User: An aspartate on the target's last helix sits against this nanobody's CDR2 loop. The target is an Impact N-terminal domain-containing protein from Rhodobacterales, possibly just one domain of it.

Target: MRQLTGIVSDRGSKYAVSGGPAASREEVDAFLKDLKRDKKFAKATHNTWAVLLPDGTPLKGDDGEAGAGMVIVRMLERAELTGQLIVVTRWYGGKHLGGDRFRHVQTCVSEWLDSFAD

Starting nanobody: QVQLQESGGGLVQAGGSLKLSCTASGLTSGIIVMGWFRQIARKKREFVASIKKFTGRTNYLDSVKGRFIISRDDAKNTLYLQMNSLKPEDTAVYYCAAKGFGEERTSFSTPDYWGQGTQVTVSS

A model of the two together, with the target as the first chain:
């Protein structure tokens, strides 16, 4: 599991991004369970996730951030990246972000993808 | 695999400009960073500039900052290096390089793919 914290802080909301190998729904569920062993992540407002399975089939979960899972799917499709689960975690800061919530998801995914070539 | 082909090298007087191109072909979707290295005669190959695929973030060797501009055209799978205010010490073989996606963090100091190189000669 590769994890970046402190990616975005906006109007009290904070973001982290986590990712790693997952090639089946069972492996997705195991990854999310492992992530949530850390109570900070278990208590997060949203753990939005997506993966393209090795055959290209998308799996996603918004976890209460409606539409955010599809944002991750679209970025993975554009990258032609399969077998990597990405989880964008948000801790709500008390103020609504409107359309910026999707921009921050995009930022988290972009930073995670580029982080393999420091 | 990925093939990289440089072009645009040549002879130029000090103070002049050159623009290098690097066309990527093959399985290019997995590339996450591209950049330029150079090898000055009798020295180790050194990093010059890089650009990350997803953020577009650039990085430059200190001695070329403000003079060199790296850019990409994703539609053409082409990387550019605009070299301005060239100095004799910029004389080198310039190499295009790329790094692919992996499961673990890696450094662009060890790229996965290299071009053949193009000679840039800056006369005084």
């Amino acid at each position: 599991m590769r994890q970046l914290t402190g990616i975005v802080s906006d109007r009290g909301s904070k973001y982290a991004v986590s990712g790693g190998p997952a090639a089946s729904r069972e492996e997705v569920d195991a990854f999310l369970k492992d992530l949530k062993r850390d109570k900070k992540f278990a208590k997060a407002t949203h753990n939005t996730w997506a993966v393209l399975l090795p055959d290209g089939t998308p799996l996603k979960g918004d976890d209460g951030e409606a539409g955010a899972g599809m944002v991750i799917v679209r970025m993975l499709e554009r990258a032609e990246l399969t077998g990597q689960l990405i989880v964008v975690t948000r801790w709500y800061g008390g103020k609504h972000l409107g359309g910026d919530r999707f921009r921050h998801v995009q930022t988290c995914v972009s930073e995670w993808l580029d982080s393999f070539a420091d | 695999q990925v093939q990289l082909q440089e072009s645009g090298g040549g002879l130029v007087q000090a103070g002049g400009s050159l623009k290098l191109s690097c066309t990527a072909s093959g399985l290019t979707s997995g590339i996450i960073v591209m950049g330029w290295f150079r090898q000055i005669a009798r020295k180790k190959r050194e990093f010059v500039a890089s650009i990350k695929k997803f953020t577009g973030r650039t990085n430059y060797l200190d001695s070329v900052k403000g003079r060199f501009i790296i850019s990409r055209d994703d539609a053409k799978n082409t990387l550019y290096l605009q070299m301005n205010s060239l100095k004799p010490e910029d004389t080198a073989v310039y190499y295009c390089a790329a790094k692919g996606f992996g499961e673990e963090r890696t450094s662009f100091s060890t790229p996965d793919y290299w071009g053949q190189g193009t000679q840039v000669t800056v006369s005084s």

How do they meet?

Expert: That aspartate is Asp114, in the helix spanning Ser110 to Ala117. CDR2 covers Ser110, Glu111, Leu113 and Asp114, while CDR1 and CDR3 reach Phe116, Ala117 and nearby residues such as Glu80 and Arg2. Numbering is sequential along each chain, with no antibody scheme. All structures and outcomes here are model predictions, not measurements.

User: Mutations are always on the nanobody, and each step is compared with the working design, the best so far. What about Arg105 to His in CDR3? The arginine forms a salt bridge with the target's Asp118 and leans on its like-charged Arg2.

Expert: The score is about level, so Arg105 stays. Histidine only grazes Arg2, and the nanobody's Phe101 picks up the target's Leu113. Losing an attraction and a repulsion together may cancel out.

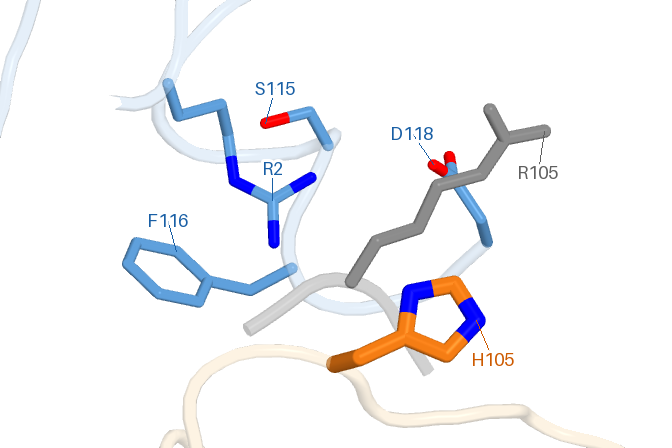
Arg105 to His near Arg2 and Asp118, with the old side chain gray, the new one orange and target residues blue. These views use one predicted model apiece and draw its polar contacts as dashes; the discussion ignores those that don't recur across predictions.

User: And Ser107 to Ala? This CDR3 serine just brushes the target's Asp118.

Expert: It makes no real difference and is not kept. Alanine brushes Ala117 instead, and the nanobody's Thr106 loses a hydrogen bond to the target's Phe116 backbone. Position 107 seems peripheral.

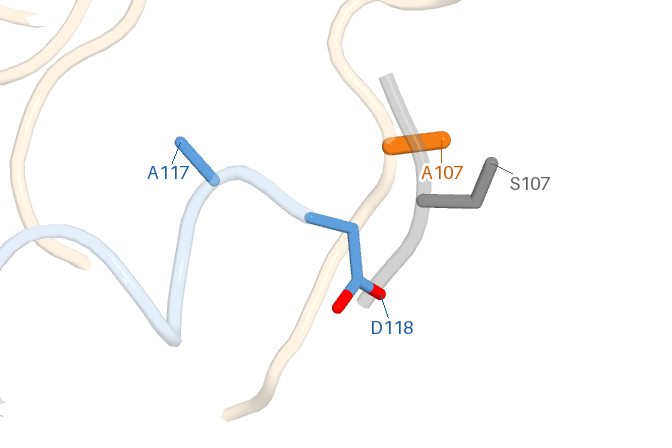
Ser107 to Ala beside Ala117 and Asp118.

User: Arg57 in CDR2 forms a salt bridge with the target's Glu111. What does Arg57 to Pro do?

Expert: That is far inferior by the score, and no reliable complex emerges. Proline removes the charge and constrains the backbone, and either could be responsible.

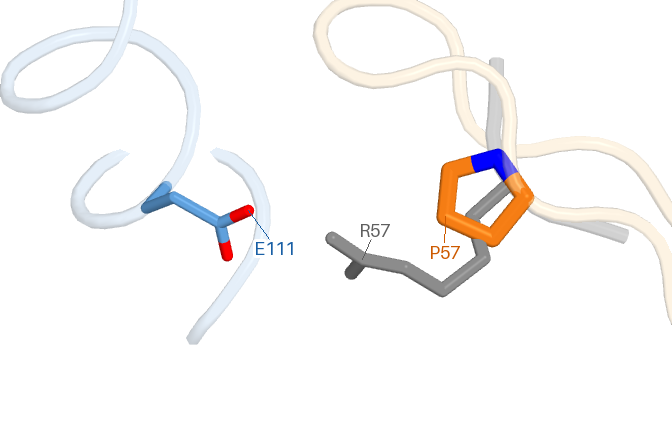
Arg57 to Pro with Glu111.

User: What about Arg105 to Ile, at the position between the target's Arg2 and Asp118?

Expert: Another tie, so arginine remains. Isoleucine rests on Arg2 and Phe116. The nanobody's Phe101 again reaches Leu113, while Thr106 loses its hydrogen bond to the Phe116 backbone. The Asp118 salt bridge looks dispensable.

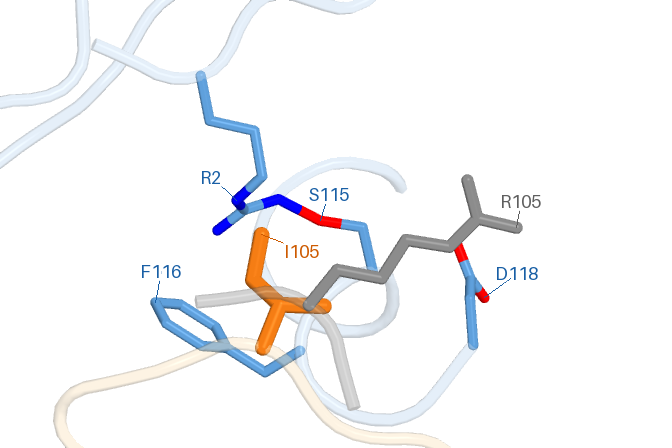
Arg105 to Ile among Arg2, Phe116 and Asp118.

User: Phe54 in CDR2 lies on the target's Ala79, Ser110, Leu113 and Asp114, with a backbone hydrogen bond to Asp114. How does Phe54 to Tyr fare?

Expert: It is superior by the score and becomes the working design. Tyrosine keeps those contacts except Ala79, and the nanobody's Arg105 loses its salt bridge. A hydroxyl may suit this partly polar surface, but the contacts do not explain the gain.

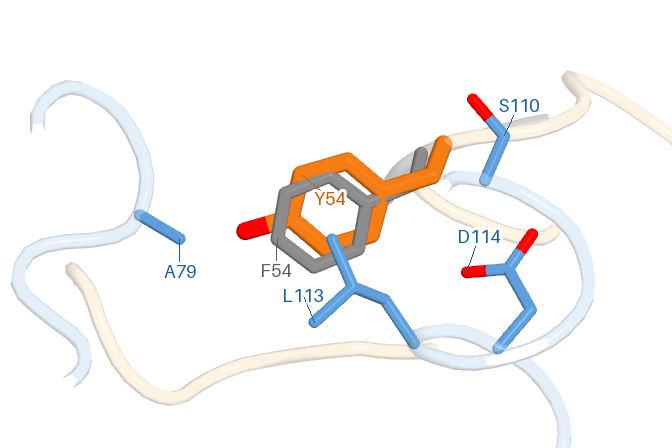
Phe54 to Tyr against Ala79, Ser110, Leu113 and Asp114.

User: And Tyr54 to Ser, replacing the ring that covers the target's Ser110, Leu113 and Asp114?

Expert: By the score it is far inferior, with no dependable placement of the nanobody. Serine retains a hydroxyl, so the ring's broad contact with the helix is probably what matters.

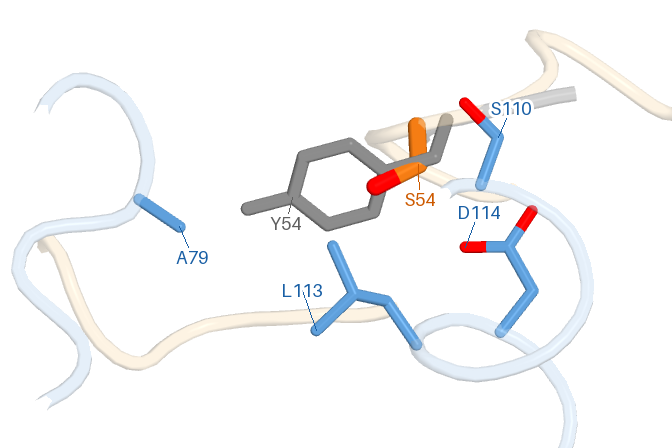
Tyr54 to Ser near Ser110, Leu113 and Asp114.

User: Take Tyr54 to Phe together with Arg105 to Asn. The tyrosine sits on the helix, and the arginine, still near Arg2, now touches Phe116 and hydrogen-bonds to the Ser115 backbone.

Expert: The pair is inferior by the score. Phenylalanine regains Ala79, while asparagine hardly reaches Arg2. The nanobody's Lys52 trades a hydrogen bond to the Ala117 backbone for a salt bridge with Asp118. Undoing the tyrosine likely contributes, given the earlier comparison, but asparagine's share is unknown.

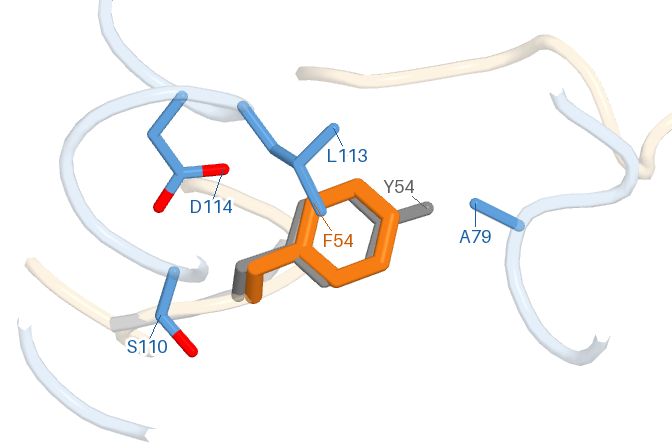
Tyr54 to Phe with Ala79, Ser110, Leu113 and Asp114.

User: How about Ser29 to Ile with Lys52 to Phe? The CDR1 serine touches the target's Glu80, and the CDR2 lysine lies on Asp114 and bonds to the Ala117 backbone.

Expert: The score is essentially unchanged, and neither is adopted. Isoleucine still meets Glu80, phenylalanine covers Asp114 and Ala117, and the nanobody's Phe108 gains a backbone hydrogen bond with Ala117. Both positions may accept nonpolar side chains, although opposing effects could be hidden.

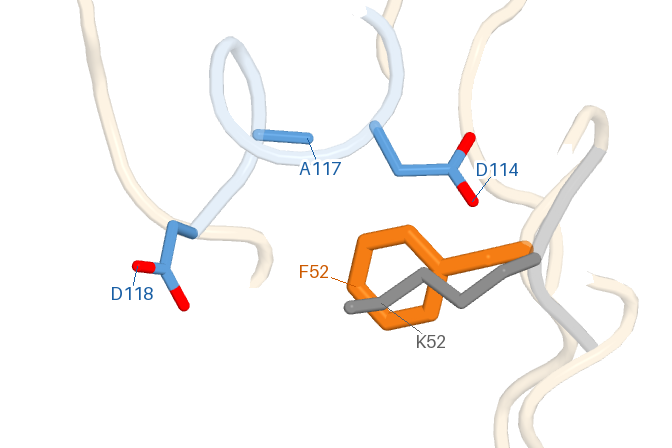
Lys52 to Phe beside Asp114, Ala117 and Asp118.

User: Glu103 in CDR3 skims the target's Arg2 and Phe116. What happens with Glu103 to Leu?

Expert: The two designs come out even, and glutamate stays. Leucine only skims Gln84 and Phe116, probably too lightly for its hydrophobicity to count.

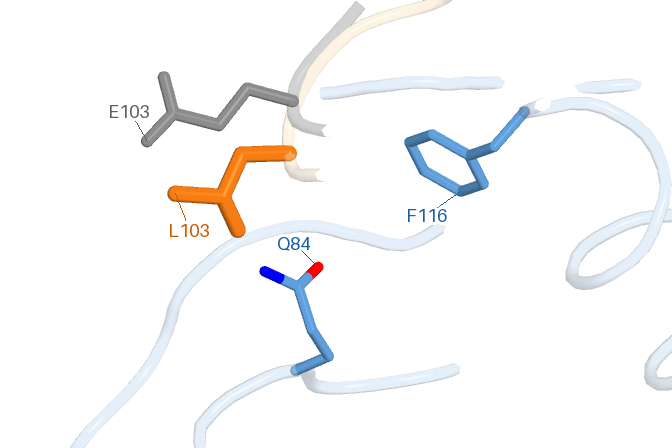
Glu103 to Leu near Gln84 and Phe116.

User: And Ser29 to Asp with Tyr54 to Trp? The serine contacts Glu80, and the tyrosine Ser110, Leu113 and Asp114.

Expert: This step is inferior by the score. Tryptophan keeps tyrosine's contacts and extends to the target's Arg78 and Ala79, while aspartate puts a negative charge against Glu80. Repulsion is a plausible cause, but the larger ring cannot be ruled out.

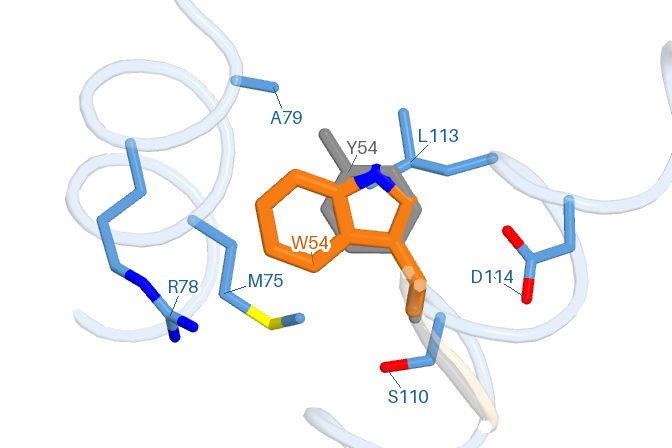
Tyr54 to Trp among Arg78, Ala79, Ser110, Leu113 and Asp114.

User: At those positions, facing Glu80 and the helix, what do Ser29 to Arg and Tyr54 to Thr give?

Expert: A design far inferior by the score, whose binding arrangement is too uncertain to read. Losing the ring could suffice, as it does with serine, so this says little about arginine.

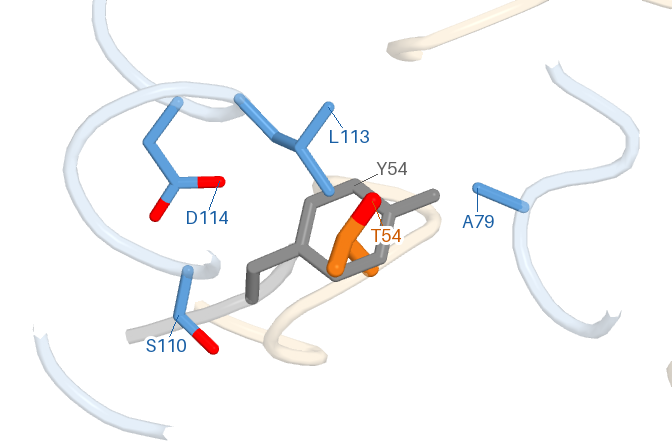
Tyr54 to Thr near Ser110, Leu113 and Asp114.

User: Consider Val33 to Ala with Arg105 to Pro. The CDR1 valine rests on the target's Ala117, and the arginine contacts Ser115 and Phe116 close to Arg2.

Expert: Together they are superior by the score, and both join the working design. Alanine hardly touches Ala117, but the nanobody's Lys52 and Lys99 now press against it. Proline sits on Arg2 and Phe116. The smaller residue may make room while proline steadies CDR3, though neither can be credited alone. Charge removal seems insufficient, since histidine and isoleucine at 105 only tie.

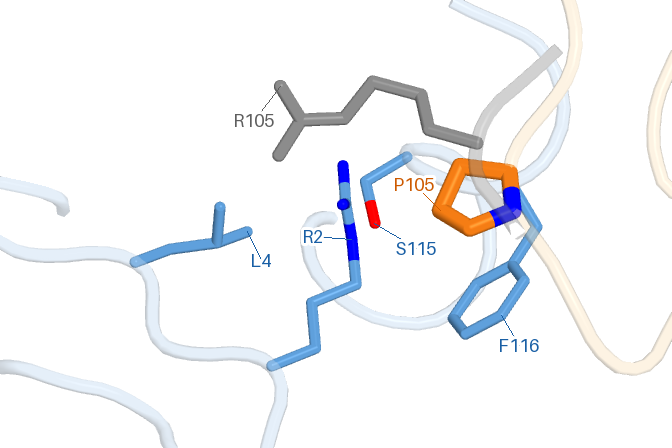
Arg105 to Pro beside Arg2, Ser115 and Phe116.

User: Ser29 now hydrogen-bonds to the target's Glu80 as well as touching it. What about Ser29 to His?

Expert: The score holds about steady, so serine remains. Histidine makes both contacts too, apparently doing the same job.

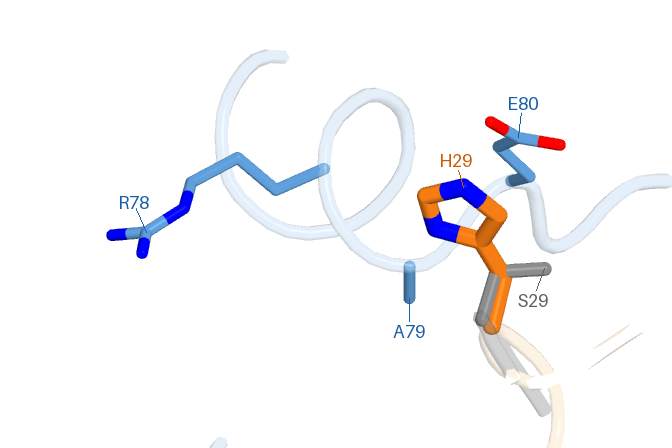
Ser29 to His next to Glu80.

User: And Lys52 to Gln, where the lysine lies against the target's Asp114 and Ala117?

Expert: Glutamine is inferior by the score. It stays on Asp114 and hydrogen-bonds to Asp118 and the Ala117 backbone, and the nanobody's Phe108 gains a backbone bond with Asp118. Those bonds may not repay the lost packing on Ala117, which phenylalanine provides in its earlier tie.

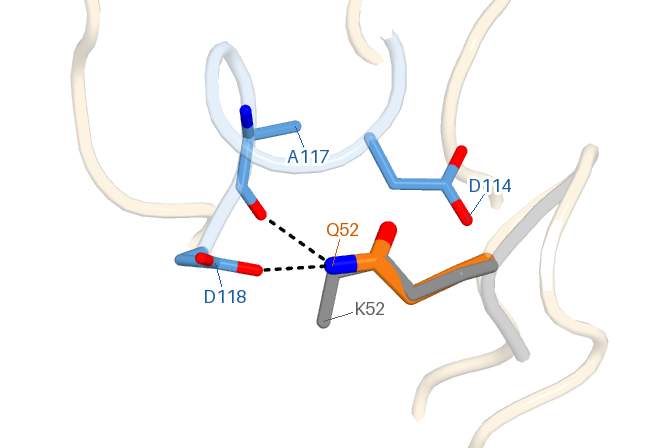
Lys52 to Gln with Asp114, Ala117 and Asp118.

User: Thr55 in CDR2 nestles against the target's Ser110, Glu111 and Asp114, hydrogen-bonding to Asp114 through both backbone and side chain. What does Thr55 to Phe do?

Expert: The score marks it far inferior, and no trustworthy complex results. Phenylalanine lacks the hydroxyl and is probably too bulky so close to the helix.

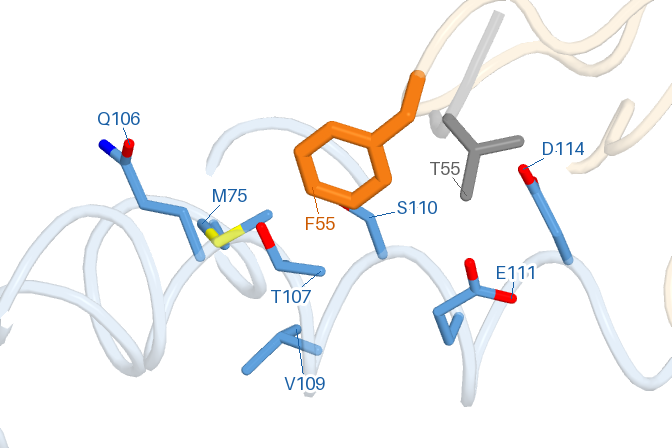
Thr55 to Phe, laid onto the earlier design's pose, near Ser110, Glu111 and Asp114.

User: Which design is best overall?

Expert: The one carrying Val33 to Ala, Phe54 to Tyr and Arg105 to Pro. It is far superior to the start by the score, although its predicted interface is only moderately confident.

Final nanobody: QVQLQESGGGLVQAGGSLKLSCTASGLTSGIIAMGWFRQIARKKREFVASIKKYTGRTNYLDSVKGRFIISRDDAKNTLYLQMNSLKPEDTAVYYCAAKGFGEEPTSFSTPDYWGQGTQVTVSS

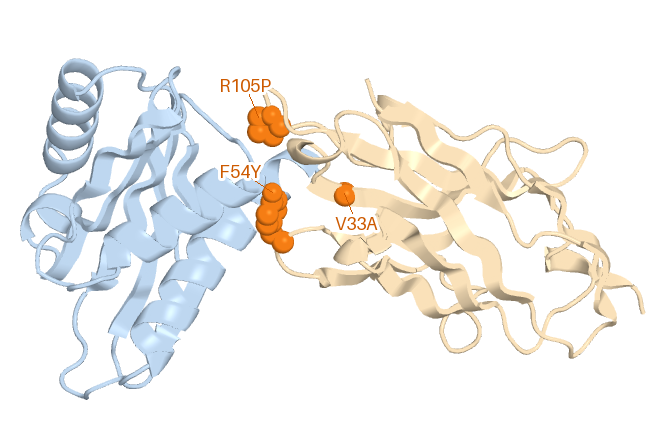
The final complex, with the target pale blue, the nanobody pale orange and side chains that differ from the start as orange spheres.

User: What does this target want from a binder?

Expert: The predictions favor a close CDR2 fit around the target's Asp114. That means an aromatic ring at nanobody position 54, preferably tyrosine, over Ser110 and Leu113, and a small hydrogen-bonding threonine at 55. Arg57 pairs with Glu111, and Lys52 lies across Asp114 and Ala117.

The nanobody's Ile32 and Phe101 supply nonpolar contact around the target's Phe116, and Thr106 pairs backbone to backbone with Phe116 and Asp118, though none of them is varied. Ala33 and Pro105 are favored as a pair. Positions 103 and 107 look permissive, and 29 accepts serine or histidine.

The predictions argue against small residues at 54, a bulky ring at 55, proline at 57, glutamine at 52 and, less certainly, a negative charge facing the target's Glu80.